# Side-chain replacements in a nanobody directed at a YCII-related protein

The target is a YCII-related domain-containing protein from Dothideomycetes.

Target sequence: MADSKQQWLCILPDGAGKLEKRMEVRPQHLEGVKPKFASGLVTMGGATLDEPVKEGEPMKINGSAMIVEADSEAEVKKLIESDIYYTTGVWDANKVQILPFKAAVWKGR

Starting nanobody, numbered sequentially along the chain: EVQLVESGGGVVQPGGSLRLSCVASRIIKRLTVMAWYRQTPGNQRDWLATISTSGNTNYADSVKGRFTVSRDNAKNTVYLQMNSLRPEDTALYYCRDYMYEYWGQGTLVTVSS

The two are predicted to dock like this:
Amino acid sequence: MADSKQQWLCILPDGAGKLEKRMEVRPQHLEGVKPKFASGLVTMGGATLDEPVKEGEPMKINGSAMIVEADSEAEVKKLIESDIYYTTGVWDANKVQILPFKAAVWKGR
Amino acid sequence: EVQLVESGGGVVQPGGSLRLSCVASRIIKRLTVMAWYRQTPGNQRDWLATISTSGNTNYADSVKGRFTVSRDNAKNTVYLQMNSLRPEDTALYYCRDYMYEYWGQGTLVTVSS
């Protein structure tokens, strides 16, 4: 019971060939996420990878994942669609996954 | 371990100029999308400028028109030309290649009379 806010797991694959564009607009993406994280609207966010990070080698980034607290899927879609990664085509709009989510365990960093 | 080295910091008076350099120091064969950040004590690092592999640039509003990022791919080097410096530009300046999760030690810029 307890929490009335619905969580949503968002899986946001990048489109083919979008890695440089992703890096180019990354500062604007992070600036947009900052207030959402501060307010609790986004509770986790990060990049997904083709393989684990290896020291001394470039990251193999292939997309994003985040957990959003919202009352409806429509609100989650609006949040995703307002992100510069979406508006500039970094995220593949056809592969967006929005899954209702219920965290059973959570350990912060 | 340290793969990018910032240099060119120093003490300068308001209105002055400095040019910072960022050089790949090890196995980074080709710089990718590069960015400059700065940090004052007790605060998060602030983004200043980005330069793409092809040379396209973008700037934070706070430095637009005063700072210019450029690159020399043959030397694996990125530069930050800082003009019309102000006391609020005093900070530790960092570069990074967005494909890697490393921060160097930075180079200190002090703007004071």

All structures and binding effects described here are predictions from computer models, not measurements.

## The flanks of CDR3 and the tip of CDR2

The first trial, E101Y/Y102R, probably leaves the binder holding the target less tightly. In the starting CDR3, E101 grazes target M59 and Y102 rests against target E55. The variant, more positive in charge, has no reliable modelled pose, so neither replacement can be singled out.

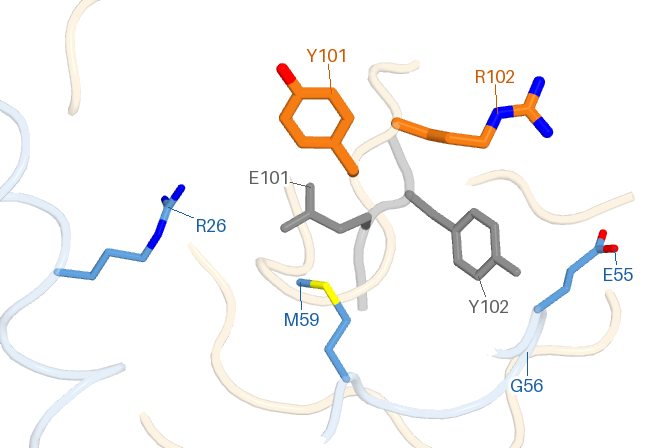
E101Y/Y102R with target R26, E55, G56 and M59; in all close-ups the old side chain is gray, the new one orange and the target's residues blue. The close-ups each come from a single predicted structure, whose polar contacts are dashed; the text counts only contacts that most of the models share.

The T53R/R96L variant is predicted to be about as good a binder as the starting design. In CDR2, T53 hydrogen-bonds to target E20, whereas arginine finds no stable partner. In CDR3, leucine removes the positive charge of R96 from beside target R26, which it only brushes. A loss and a gain may cancel, or both may matter little.

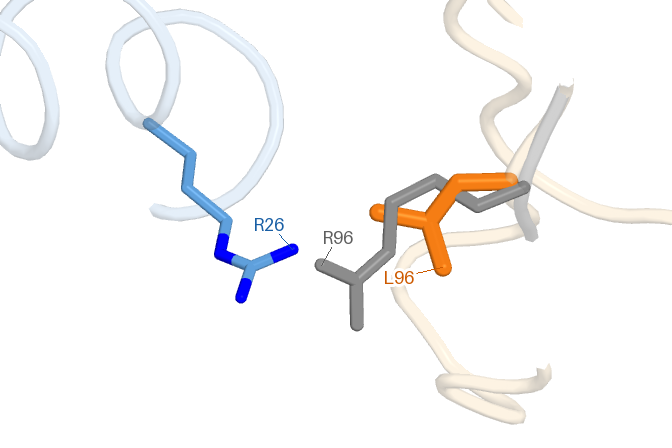
R96L with target R26, the old binder superposed on the new pose.

With T53G/E101K, the binder is expected to bind more loosely. Glycine lacks the hydroxyl that T53 offers target E20, and lysine reverses a charge near target M59 and R26. No dependable pose emerges, so repulsion from that arginine is only a possible explanation.

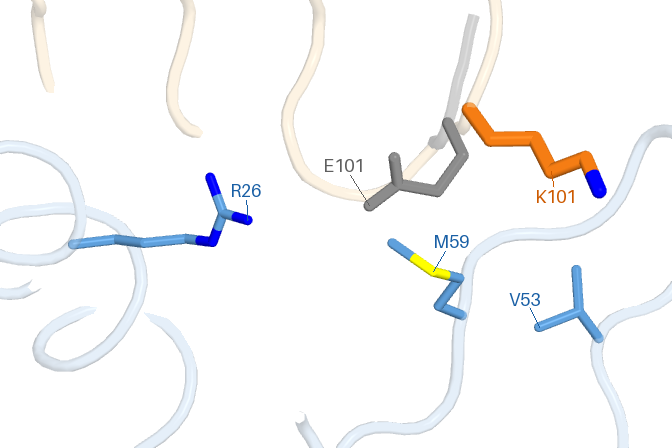
E101K with target R26, V53 and M59.

R96H probably leaves binding about as tight as before. Histidine makes no lasting target contact, and the like-charge pairing with target R26 disappears. Binder E101 gains a salt bridge to R26, and binder Y102 a hydrogen bond to target E55, yet these bring no net benefit. The starting design is retained.

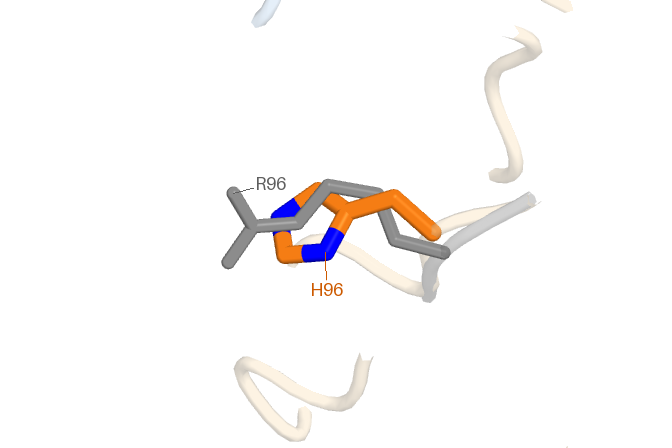
R96H, the old binder superposed on the new pose, with no target residue near enough to draw.

## CDR1 and the neighbouring loops

The V33N/Y100L variant is a worse binder than the starting design in the model. V33, in CDR1, lies against target E20 and M23, while Y100, in CDR3, covers the target loop G56–P58. A polar amide may suit the methionine poorly, and leucine may cover less of the loop, but the pose is too uncertain to tell.

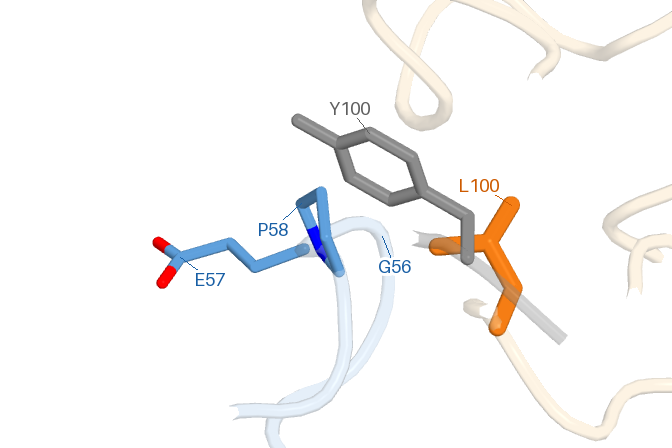
Y100L with target G56, E57 and P58.

For S54D/R96G, the prediction is looser binding, without a trustworthy pose. Aspartate brings a negative charge to where CDR2 skims target E20. Since leucine and histidine are tolerated at binder position 96, losing the arginine is an unlikely cause in itself, although glycine could loosen the base of CDR3.

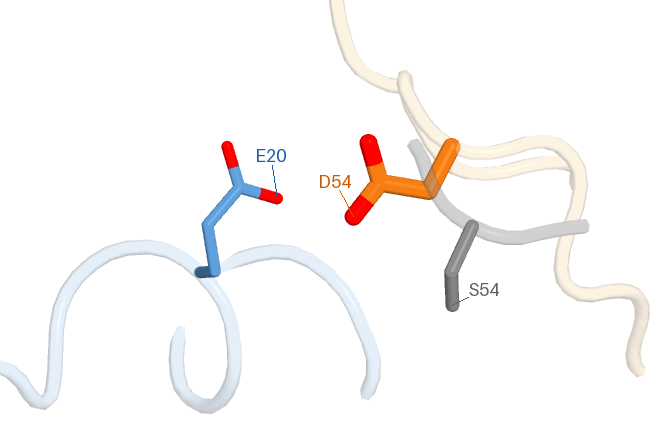
S54D with target E20.

I27L/T50I probably leaves the binder just as tightly bound. In CDR1, leucine gives up the contact that I27 makes with target G56. In CDR2, isoleucine settles against target E24 and P27, where T50 merely grazes P27. The apparent trade yields nothing, and the starting design remains the best design so far.

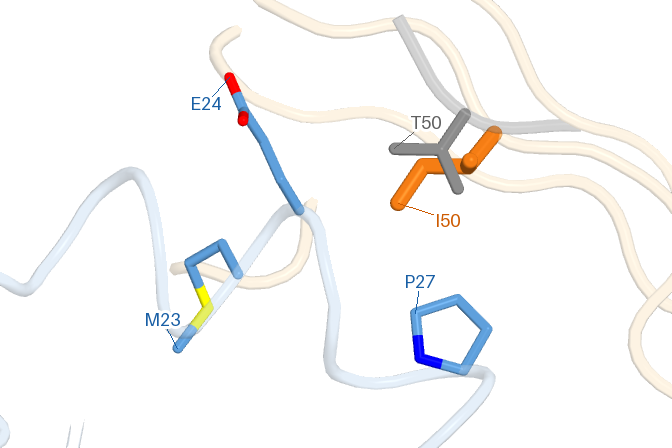
T50I with target M23, E24 and P27.

## CDR3 along the target's helix and loop

The Y98I/Y100R variant is computed to be a better binder than the best design so far. Isoleucine keeps the packing of Y98 on target R26 and P27 and adds a backbone hydrogen bond to R26. Arginine, like Y100, lies along target G56–P58, but also hydrogen-bonds to the G56 backbone; its long, positive side chain plausibly suits this acidic loop. In the binder framework, W47 gains contact with target Q28 and E31, and R45 forms a backbone hydrogen bond to target K34. Both replacements are carried forward, their separate shares unknown.

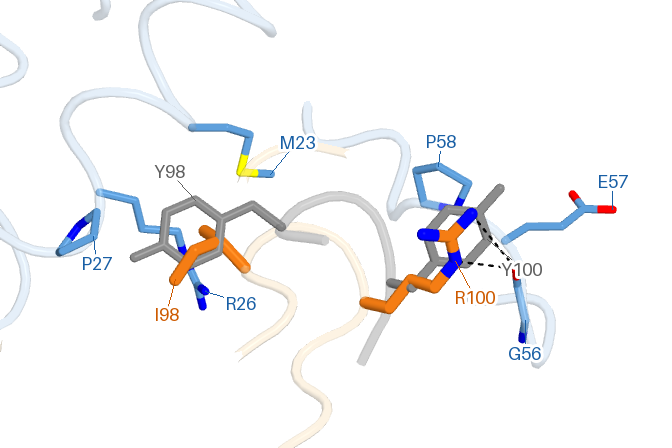
Y98I/Y100R with target M23, R26, P27, G56, E57 and P58.

With T53R/R100Y, predicted binding is looser than in that new design. The restored tyrosine still covers the target loop but lacks the bond to G56, and R53 loses the backbone hydrogen bond to target E20. Binder E101 also loses a salt bridge to target R26, and binder Y102 a hydrogen bond to target E55. The result is consistent with a preference for R100, without isolating it.

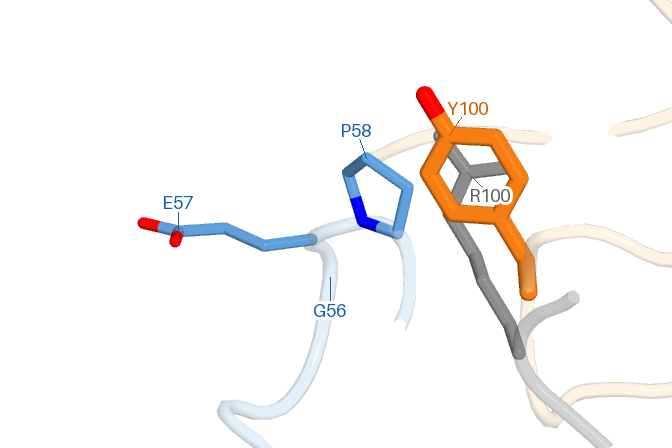
R100Y with target G56, E57 and P58.

T53A/S54D probably leaves the binder holding the target about as tightly. Alanine abandons the hydrogen bond to target E20, and aspartate places a like charge beside that glutamate. That both are tolerated suggests the tip of CDR2 contributes modestly, and that aspartate alone may not explain the S54D/R96G result. Neither is kept.

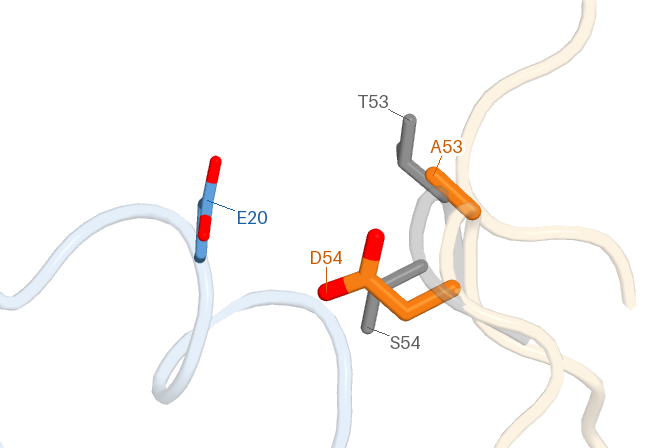
T53A/S54D with target E20.

The T32G/Y102L variant is predicted to be a better binder than the best design so far. T32, in CDR1, only brushes target P58, while Y102 packs on target E55 and hydrogen-bonds to it and to the G56 backbone. Neither new residue keeps a steady target contact. Binder T53 gains packing on target E20, but the backbone bonds from binder R45 and I98 disappear. These contacts do not explain the improvement. Both replacements are carried forward.

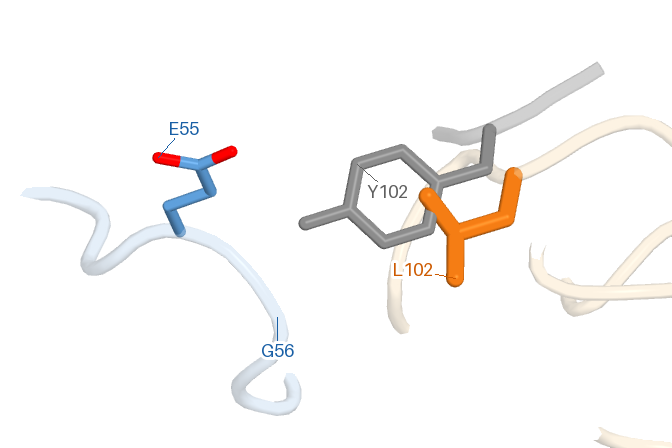
Y102L with target E55 and G56.

With R100N, the binder is expected to bind far more loosely. Arginine spans target G56–P58 and bonds to the G56 backbone, whereas the short asparagine scarcely reaches P58. The neighbouring binder M99 also loses its backbone pairing with target M59. This single replacement suggests that a long side chain here both grips the loop and holds the adjacent CDR3 backbone in place.

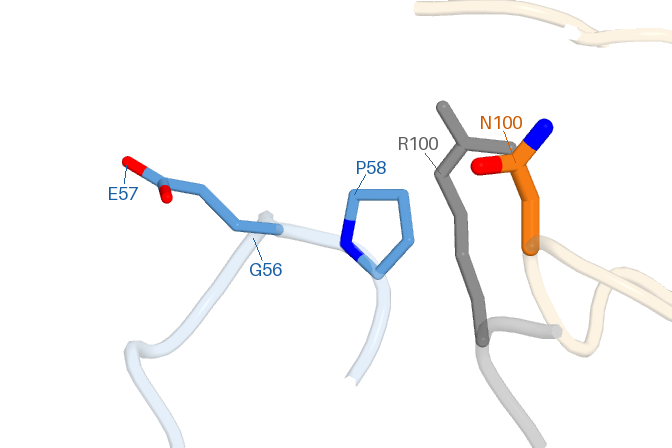
R100N with target G56, E57 and P58.

## The surface facing target L19 to E24

V33L/S54L probably leaves the binder much less tightly bound, and no convincing pose is found. V33 packs on target M23, while S54 is in slight contact with target E20. Both variants that replace V33 fare worse, hinting that a compact hydrophobic residue fits best, though each also carries another replacement.

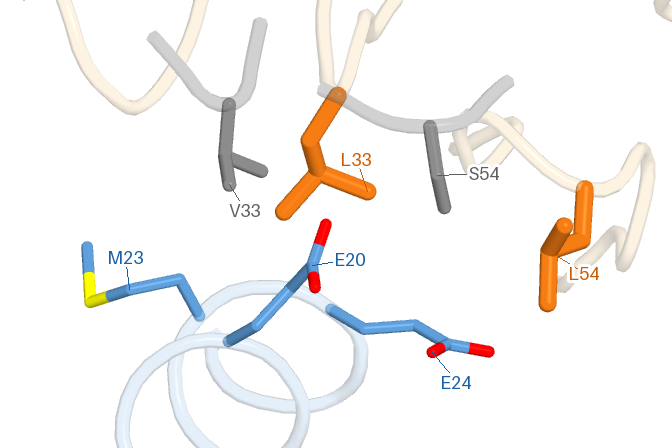
V33L/S54L with target E20, M23 and E24.

The T50I/T53F variant is modelled as a far worse binder than the best design so far. Position 50 shifts its packing from target E24 to P27, and phenylalanine loses the hydrogen bonds and packing of T53 on target E20. Binder S52, S54 and N58 form new hydrogen bonds, but binder I98 loses contact with target M23 and P27, and binder W47 with target Q28. Since earlier variants tolerate T50I or the loss of T53, the added bulk may be shifting the binder off the helix.

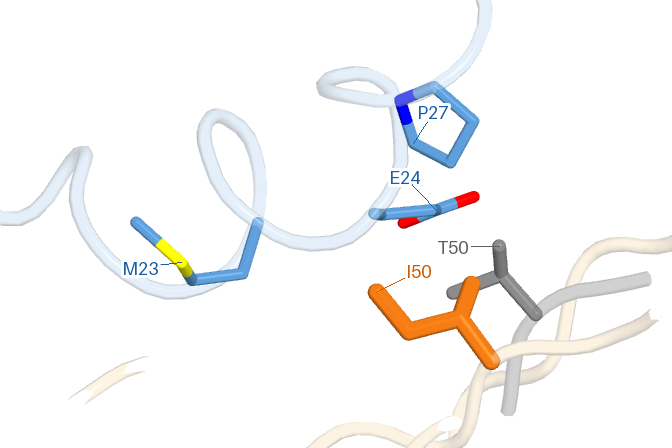
T50I with target M23, E24 and P27.

For S52Y, the prediction is much looser binding. The small CDR2 serine sits directly against target E24, and the tyrosine variant has no reliable pose. The likely inference is that an aromatic ring finds no room against the helix.

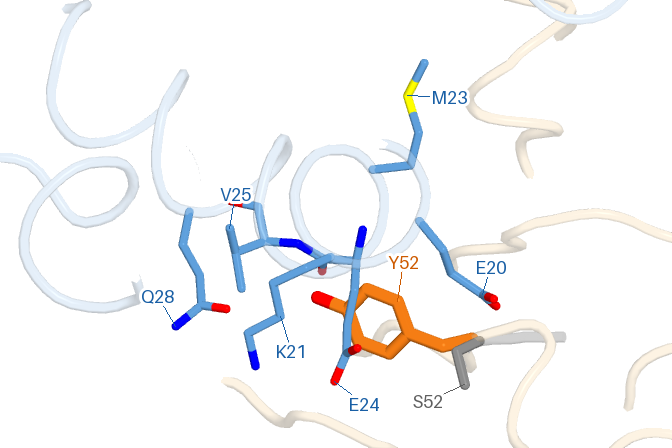
S52Y superposed on the earlier design's pose, with target E20, K21, M23, E24, V25 and Q28.

S54Q probably leaves binding just as tight, and it is not kept. Glutamine, like serine, makes only glancing contact with target E20. This position appears peripheral enough to accept a longer polar side chain without profiting from it.

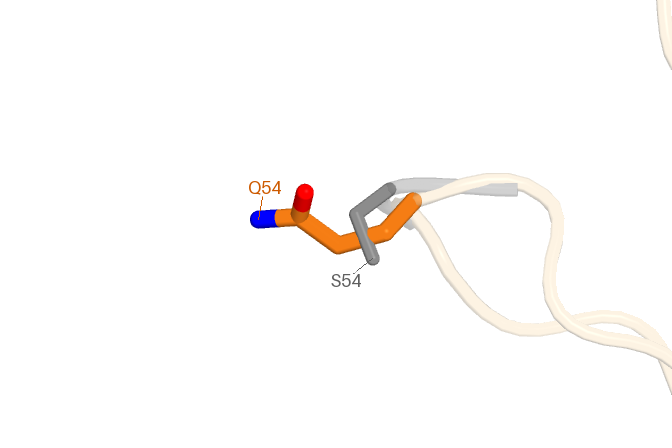
S54Q, with no target residue near enough to draw.

The M99Y variant is predicted to be a better binder than the best design so far, and it is kept. Tyrosine preserves the methionine's packing on target M23 and P58 and its backbone pairing with target M59. It adds packing on target L19 and a hydrogen bond to target E20, while binder V33 gains contact with target E24. A ring tipped with a hydroxyl seems well matched to this hydrophobic patch with an acidic rim.

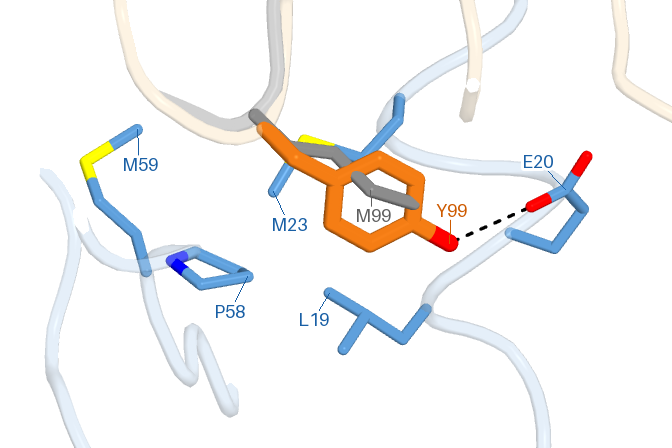
M99Y with target L19, E20, M23, P58 and M59.

## The interface as a whole

The best design overall carries T32G/Y98I/M99Y/Y100R/Y102L. It is predicted to bind far better than the starting design, with a confidently modelled interface.

Final sequence: EVQLVESGGGVVQPGGSLRLSCVASRIIKRLGVMAWYRQTPGNQRDWLATISTSGNTNYADSVKGRFTVSRDNAKNTVYLQMNSLRPEDTALYYCRDIYRELWGQGTLVTVSS

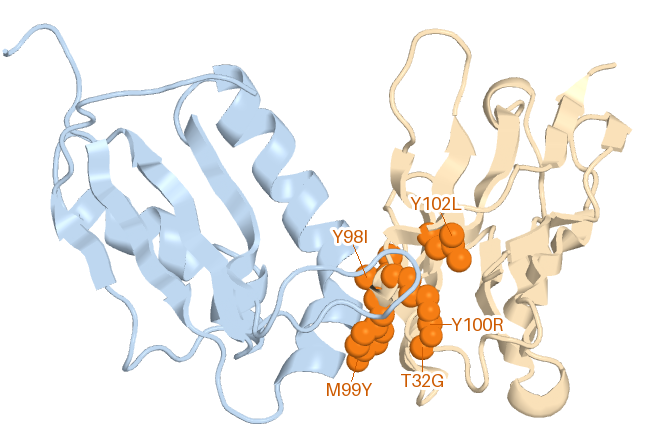
The final complex, with the target in pale blue, the binder in pale orange and side chains that differ from the start as orange spheres.

The predictions favor a CDR3 that bridges the target's helical surface and its G56–M59 loop. The clearest preferences are tyrosine at binder position 99, against target L19, E20, M23 and P58, and arginine at 100, reaching along the loop. Beside them, hydrophobic I98 covers target M23, R26 and P27, and acidic E101 pairs with target R26, although neither is tested alone. Binder W47 and N58 extend the contact toward target Q28, with W47 also reaching P27 and E31.

Against target E20–E24, the models favor retaining compact binder residues: V33, T50, T53 and especially S52. Binder positions 54 and 96 accept some substitutions without gain, and the hydrogen bonds of Y102 appear dispensable. The predictions argue most directly against a bulky ring at 52 or a short side chain at 100, and more tentatively against replacing V33, removing the negative charge at 101, or enlarging 50 and 53 together.